The target was glutaredoxin 2 from Thermovibrio, or possibly one domain of it. Its sequence was: MRLLFFSSARCSVCEPLKEKVKAAAEEFGVEFKELPLEQFPQEAAQRLIFSAPTVVAEEEGRELRRWSGVFSVESVREFLRRYKS

The binder was an antibody Fv, with heavy (HC) and light (LC) chains each numbered sequentially, and it began as: VH: DVQLQESGPSLVKPSQTLSLTCSVTGDSIYFGALSWIRKFPGNRLEYMGYVFFGILTGYNPSLKSRISITRDTSKNQYYLDLNSVTTEDTATYYCANLDGEYWGQGTLVTVSA VL: DIVLTQSPATLSVTPGNSVSLSCRASQSVFMSLHWYQQKSHESPRLLIKFEDDLESGIPSRFSGSGSGTDFTLSINSVETEDFGMYFCQQALDKIRTFGGGTKLEIK

Here is the predicted structure of the unmutated complex.
């Protein structure tokens, strides 16, 4: 399983949120990858992602869940706790 | 507030093409995406397909040879074309955003001779 | 194709009682399971996204749970405005599929 963090240069909250989500991924031994929308438009389009921030939890190419807009890092931790327990 | 509204004919003859419009107000569709869903008599819902950013589409395999979903950003509208209709295509047709947060009111289309 | 089976087809309840609606997937959809309500002559209304995440504006008497293949929508103390159709939807695939629905009606 991995977490994909879709970010944008226009997203002022993306950097601090990225660091928190990355820390959560590391805590649970989950791969973390940042995908800026400006650099990875095909990856975003393939997953129907049109805004930042968006976090996707994914396994073997299948989306388990996503978080977009306003969400808490604790919600991501709760998902990881359930799935990696 | 984003609003979606379906429009088009309420009656279509068998073998014709069903063409519907989804008009969007309250936001630009340029970076948008849209789904078409239909509800048959007997309350069965079928996801027909989507268009993302006007270029990436996905269609239900049961409709793939007959369906086209497009848009016109200058009119802020999405379109559904369903070719070669039969009476089994009689349904209420909805447009909705991909996340299902906003739905049009629906339009009943009857396919009958 | 992912098939969703909802049961029961019809559920009769007296207002004030609690109910649970079942949705079973033919394969794991993980948390990518949503619940919709549709009242007569209305469009579907999103209630719960991703198994247990209550949509903004939905009363807290609605809740969801699941196990990847078996999902439950619970309504604590049913109110008269809750009668109507309830559909589950999987969103694991880009081409979503819906369950057949459960009709919630007054006993």

The site had two parts. Target A45 and Q46, in a helix, adjoined a hydrophobic loop of L48, I49 and F50, met mainly by the HC. The LC faced a strand running from target R62 to R66, together with helical F79 and R82. All structures and binding effects described here were computed, not measured.

The first round combined HC Y50V (CDR-H2) with LC L92Y (CDR-L3), and predicted affinity was lower. HC Y50 had rested against target L48, and LC L92 against target R62. One edit shortened a side chain and the other enlarged one, but the variant could not be placed reliably, and neither could be singled out.

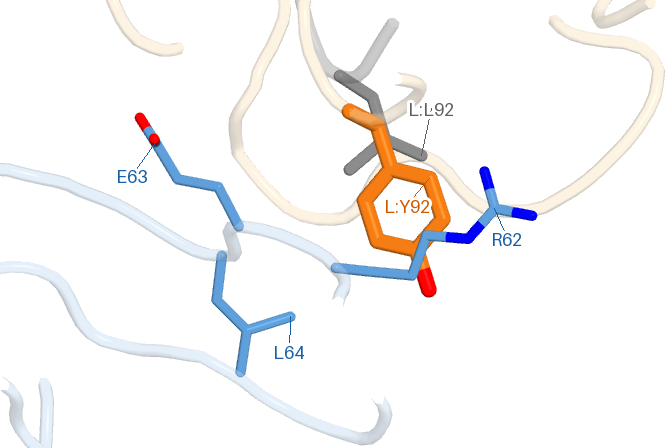
LC L92Y near target R62, E63 and L64, with the old side chain gray, the new one orange and target residues blue, as in all close-ups. Here and below, any dashes link polar atoms that lie close in one sampled model; the discussion ignores those that don't recur across predictions.

Round 2 made LC L92Y alone, which was expected to hurt. The leucine's contact with target R62 gave way to an uncertain binding mode. Tyrosine may have been awkward to accommodate there, and it could account for the previous loss without clearing HC Y50V.

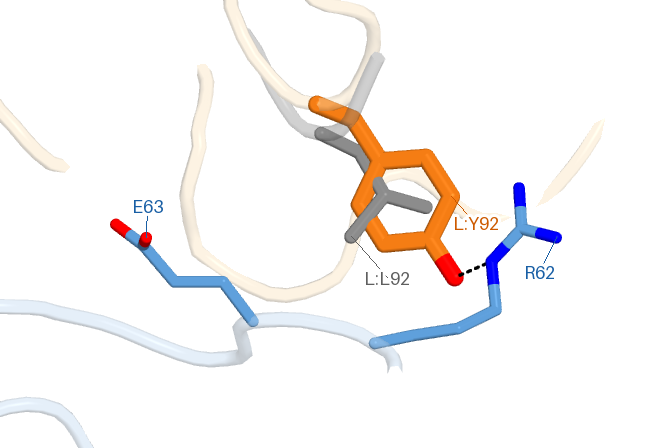
LC L92Y beside target R62 and E63.

With HC L98Q (CDR-H3), LC F50L (CDR-L2) and LC L92E, the round 3 variant was less likely to bind, by the model. The original residues had lain against target L48, R65 and R66, and R62, respectively. Two leucines became polar and a ring was removed, and no dependable complex emerged to separate their effects.

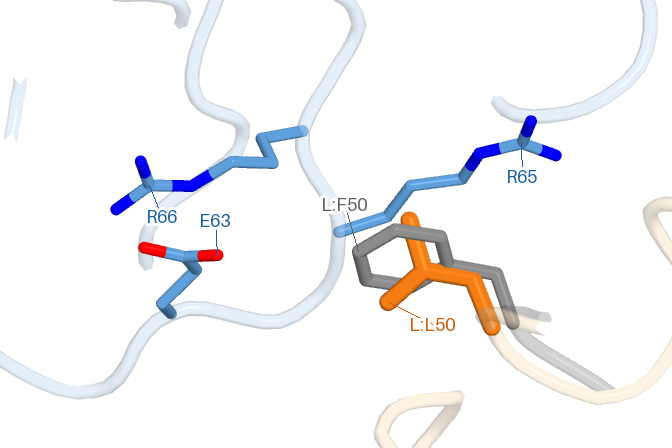
LC F50L overlaid on the earlier design's pose, with target E63, R65 and R66.

Round 4 tested LC F30I in CDR-L1 and gave a lower predicted affinity. The phenylalanine had covered target L64, whereas the variant had no trustworthy pose. Isoleucine is also hydrophobic, so the ring's reach or flat shape probably mattered.

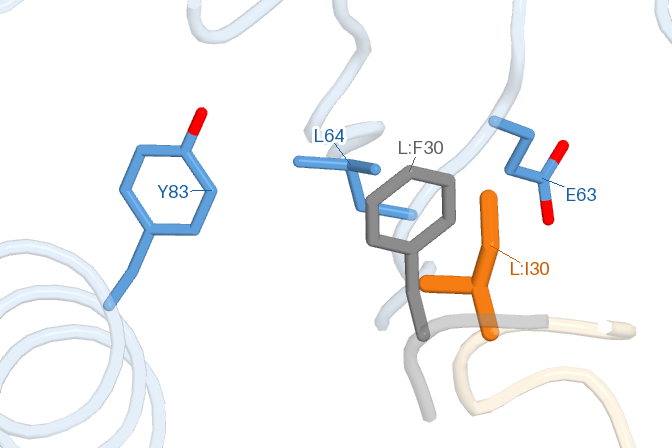
LC F30I with target E63, L64 and Y83.

In round 5, LC Q27K (CDR-L1), D52K (CDR-L2) and K94V (CDR-L3) were together expected to hurt. LC Q27 had grazed target R62, LC D52 had grazed target R65 and R82, and LC K94 had hydrogen-bonded to the backbone of target Q46. The new pose was unresolved, but lysines near arginines could repel, and valine's side chain cannot donate a hydrogen bond. The starting sequence remained the working design.

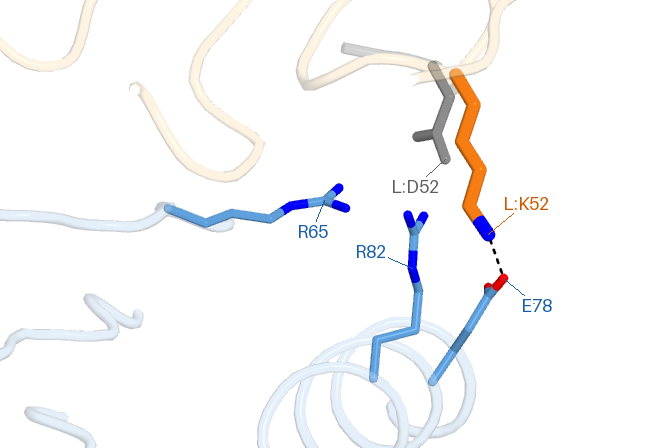
LC D52K near target R65, E78 and R82.

Round 6 introduced LC F30Y and S32N in CDR-L1 and LC D53E in CDR-L2, and predicted affinity was much higher. LC Y30 kept a ring on target L64. Serine had hydrogen-bonded to the L64 backbone, and the longer asparagine reached that of target E63 as well. LC E53 preserved the salt bridge to target R65, while HC L56 lost contact with target A45. Better bonding along the strand was a plausible cause, although no edit was isolated. All three entered the working design.

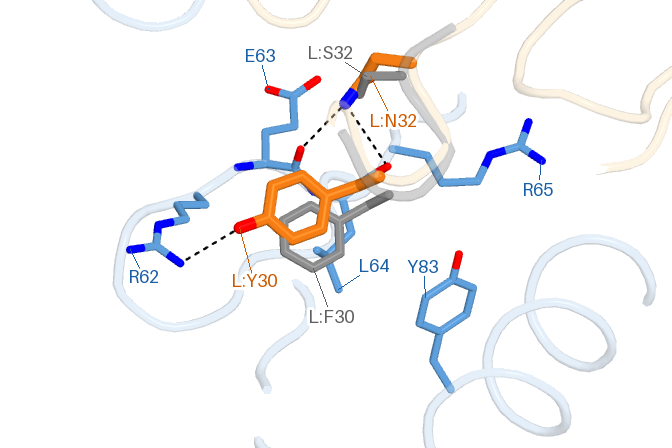
LC F30Y and S32N with target R62, E63, L64, R65 and Y83.

LC F50L, made by itself in round 7, was expected to give a much weaker binder. The phenylalanine had lain against target R65 and R66, and with leucine the model found no convincing arrangement. An aromatic face suits arginine's flat, charged group and long stem, which leucine probably covered poorly.

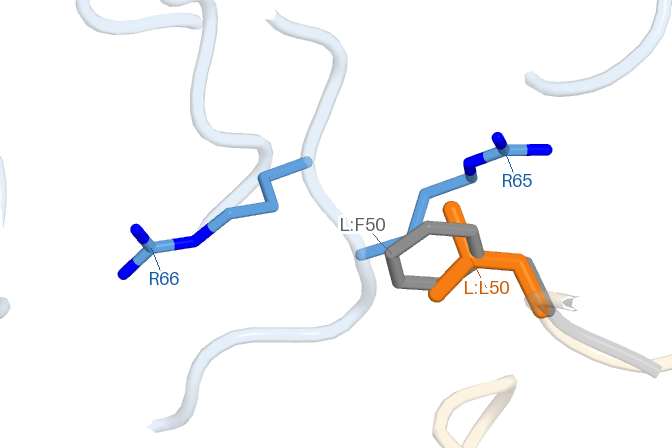
LC F50L superimposed on the earlier design's pose, beside target R65 and R66.

Round 8 tried LC F50Y, which was expected to help. Tyrosine retained the contacts with target R65 and R66, consistent with a preference for a ring, though no new interaction explained the gain. The edit was carried forward.

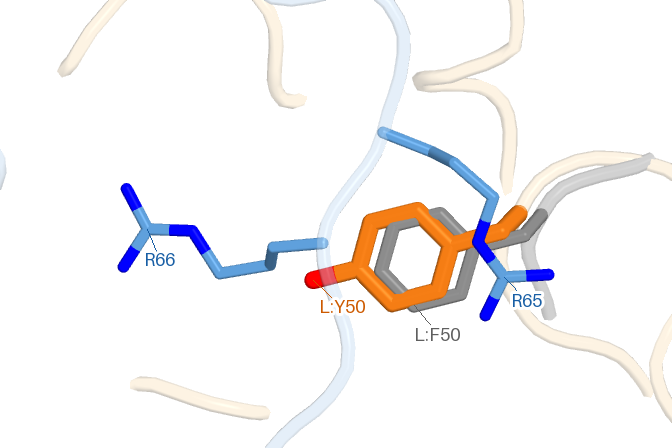
LC F50Y against target R65 and R66.

In round 9, LC L92F left predicted affinity essentially unchanged. By then the leucine only brushed target E63, and phenylalanine made similarly light contact with target R62 and E63. The contrast with tyrosine might have reflected its hydroxyl or the altered neighbouring residues. Leucine was retained.

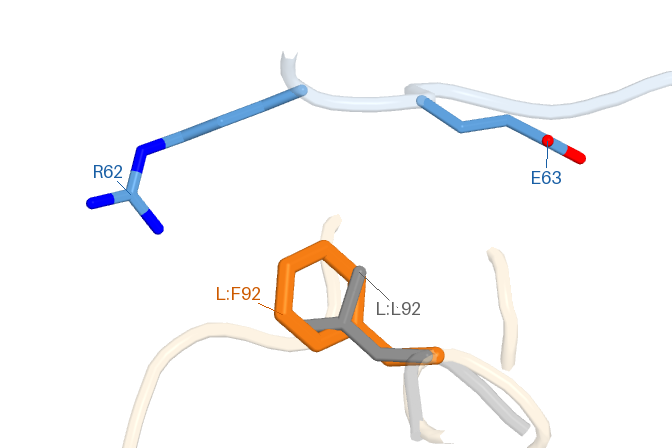
LC L92F beside target R62 and E63.

Round 10 made LC N32Y, and the variant was far less likely to bind, by the model. Asparagine had hydrogen-bonded to the target E63 backbone, but the tyrosine variant lacked a credible pose. Since serine and asparagine had both bonded to this strand, the space seemed to suit a small polar group rather than a bulky ring.

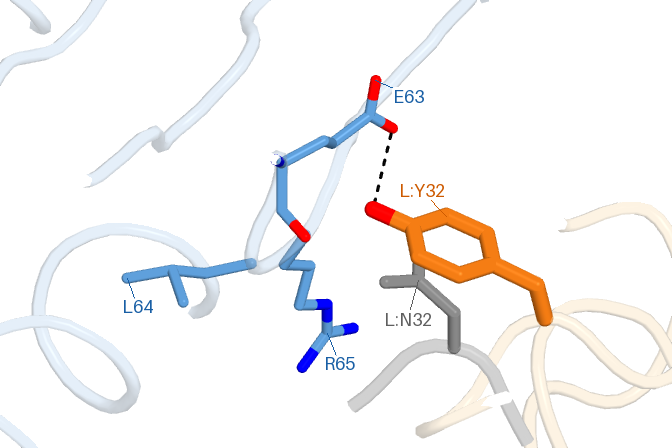
LC N32Y with target E63, L64 and R65.

Predicted affinity was much lower in round 11, with HC F52I in CDR-H2. Like phenylalanine, isoleucine touched target L48, I49 and F50, and HC A33 and F53 even gained contact with target F50. The contacts thus did not explain the loss, although the broad ring may have fitted the hydrophobic loop more closely.

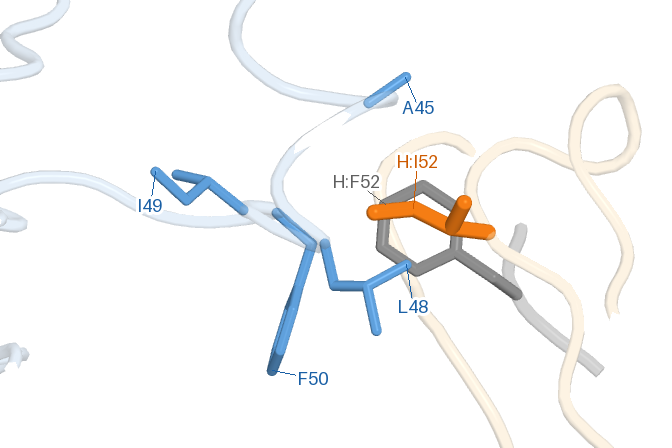
HC F52I with target A45, L48, I49 and F50.

Round 12 brought LC E51Q in CDR-L2, an edit expected to hurt. Glutamate had formed a salt bridge with target R82, which the neutral glutamine scarcely reached. LC M31 also lost contact with target Y83, and the framework residue LC G66 lost its backbone hydrogen bond to target R82. The charge therefore appeared to hold the surrounding contacts in place.

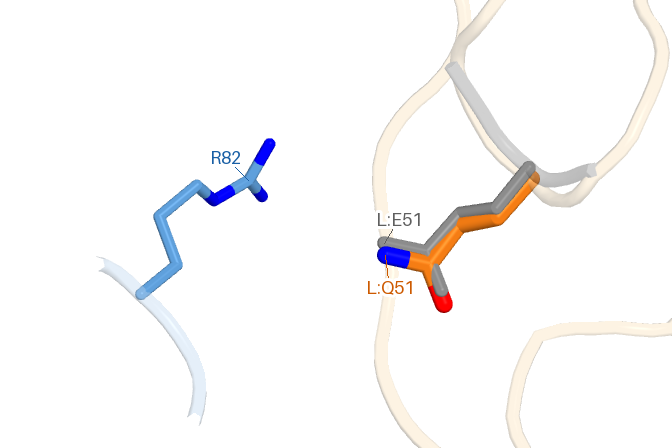
LC E51Q beside target R82.

HC F31L in CDR-H1 followed in round 13 and was expected to yield a stronger binder. Phenylalanine had only skimmed target F50, and leucine made no persistent contact with the target. Any benefit was presumably indirect, perhaps through the shape of the CDR. The edit joined the working design.

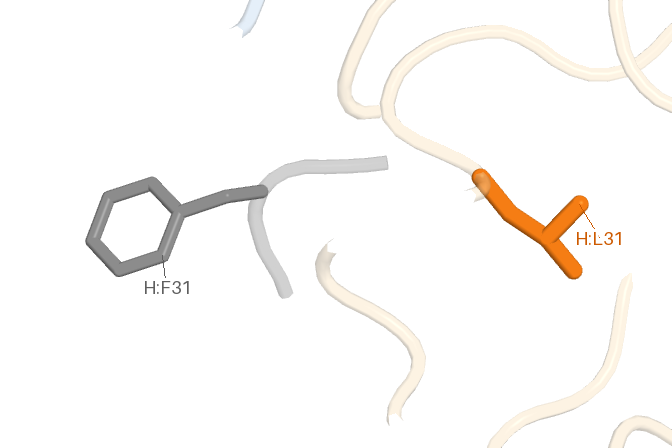
HC F31L, with the old binder laid onto the new pose and no target residue close enough to draw.

Round 14 paired LC Y30I with LC Y50P, and predicted affinity fell sharply. LC Y30 had covered target R62 and L64, and LC Y50 target R65 and R66. Both rings were removed, proline may also have strained CDR-L2, and no reliable complex remained. The loss could not be apportioned, but it agreed with rounds 4 and 7.

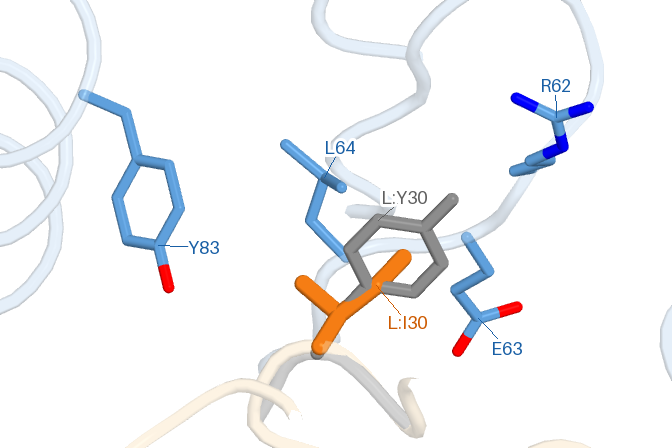
LC Y30I overlaid on the earlier design's pose, with target R62, E63, L64 and Y83.

In round 15, HC Y30Q (CDR-H1), HC Y50V and LC K94R made binding far less likely, by the model. HC Y30 had lightly touched target F50. HC Y50 and LC K94 had both rested on target L48, the lysine also bonding to the target Q46 backbone. Valine may have left a gap and arginine's wider tip may have fitted badly, but the pose was too uncertain to tell.

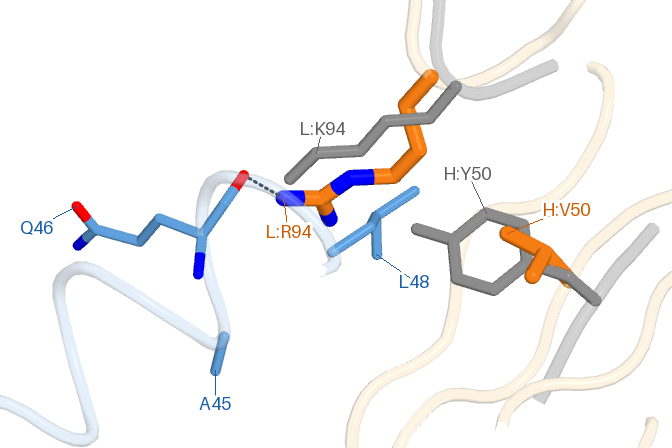
LC K94R and HC Y50V near target A45, Q46 and L48.

Round 16 combined the reversion LC Y50F with LC A91S in CDR-L3, and predicted affinity was higher. Phenylalanine lay against target R65 and R66 as tyrosine had, while neither residue at LC 91 made lasting contact with the target. As tyrosine had been preferred in round 8, the serine might have helped indirectly, but it was never tested alone. Both edits were kept.

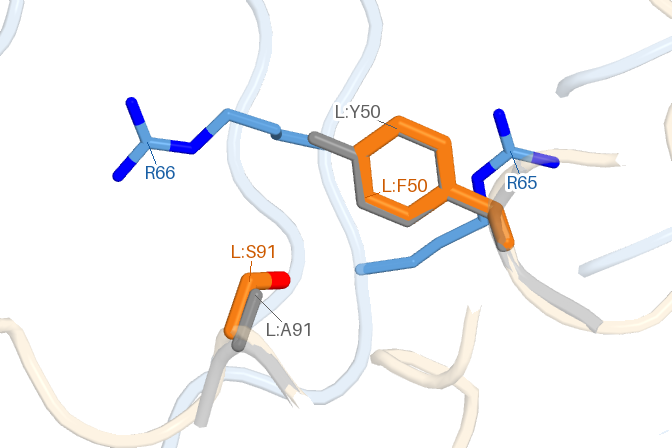
LC Y50F and A91S, with target R65 and R66.

This working design was the best overall. It differed from the start by HC F31L and LC F30Y, S32N, D53E and A91S, had a confidently modelled interface, and was expected to be a much stronger binder. Its sequence was: VH: DVQLQESGPSLVKPSQTLSLTCSVTGDSIYLGALSWIRKFPGNRLEYMGYVFFGILTGYNPSLKSRISITRDTSKNQYYLDLNSVTTEDTATYYCANLDGEYWGQGTLVTVSA VL: DIVLTQSPATLSVTPGNSVSLSCRASQSVYMNLHWYQQKSHESPRLLIKFEDELESGIPSRFSGSGSGTDFTLSINSVETEDFGMYFCQQSLDKIRTFGGGTKLEIK

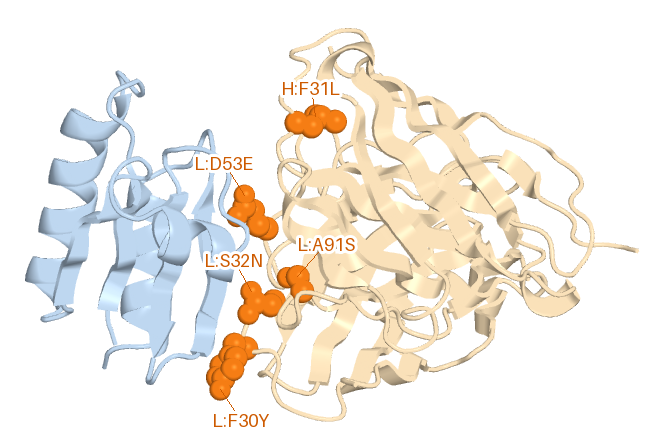
The whole final complex, with the target pale blue, the binder pale orange and side chains differing from the start as orange spheres.

Taken together, the predictions favored aromatic rings at three positions: HC 52 against target A45, L48, I49 and F50, LC 30 against target R62 and L64, and LC 50 against target R65 and R66, where either phenylalanine or tyrosine served. They also favored a compact polar residue at LC 32, asparagine in the best design, to bond with the target strand's backbone, and glutamate at LC 51 to pair with target R82.

Other contacts were retained without being tested singly. HC Y50, HC L98 and LC K94 surrounded target L48, with the lysine also bonding to target Q46. An acid at LC 53 paired with target R65, and LC M31 lay against target R65, F79 and Y83. The predictions argued against aliphatic replacements for the three rings, bulk at LC 32, loss of charge at LC 51 and, at least in the starting design, tyrosine at LC 92. Less directly, they discouraged adding positive charge near the target's arginines.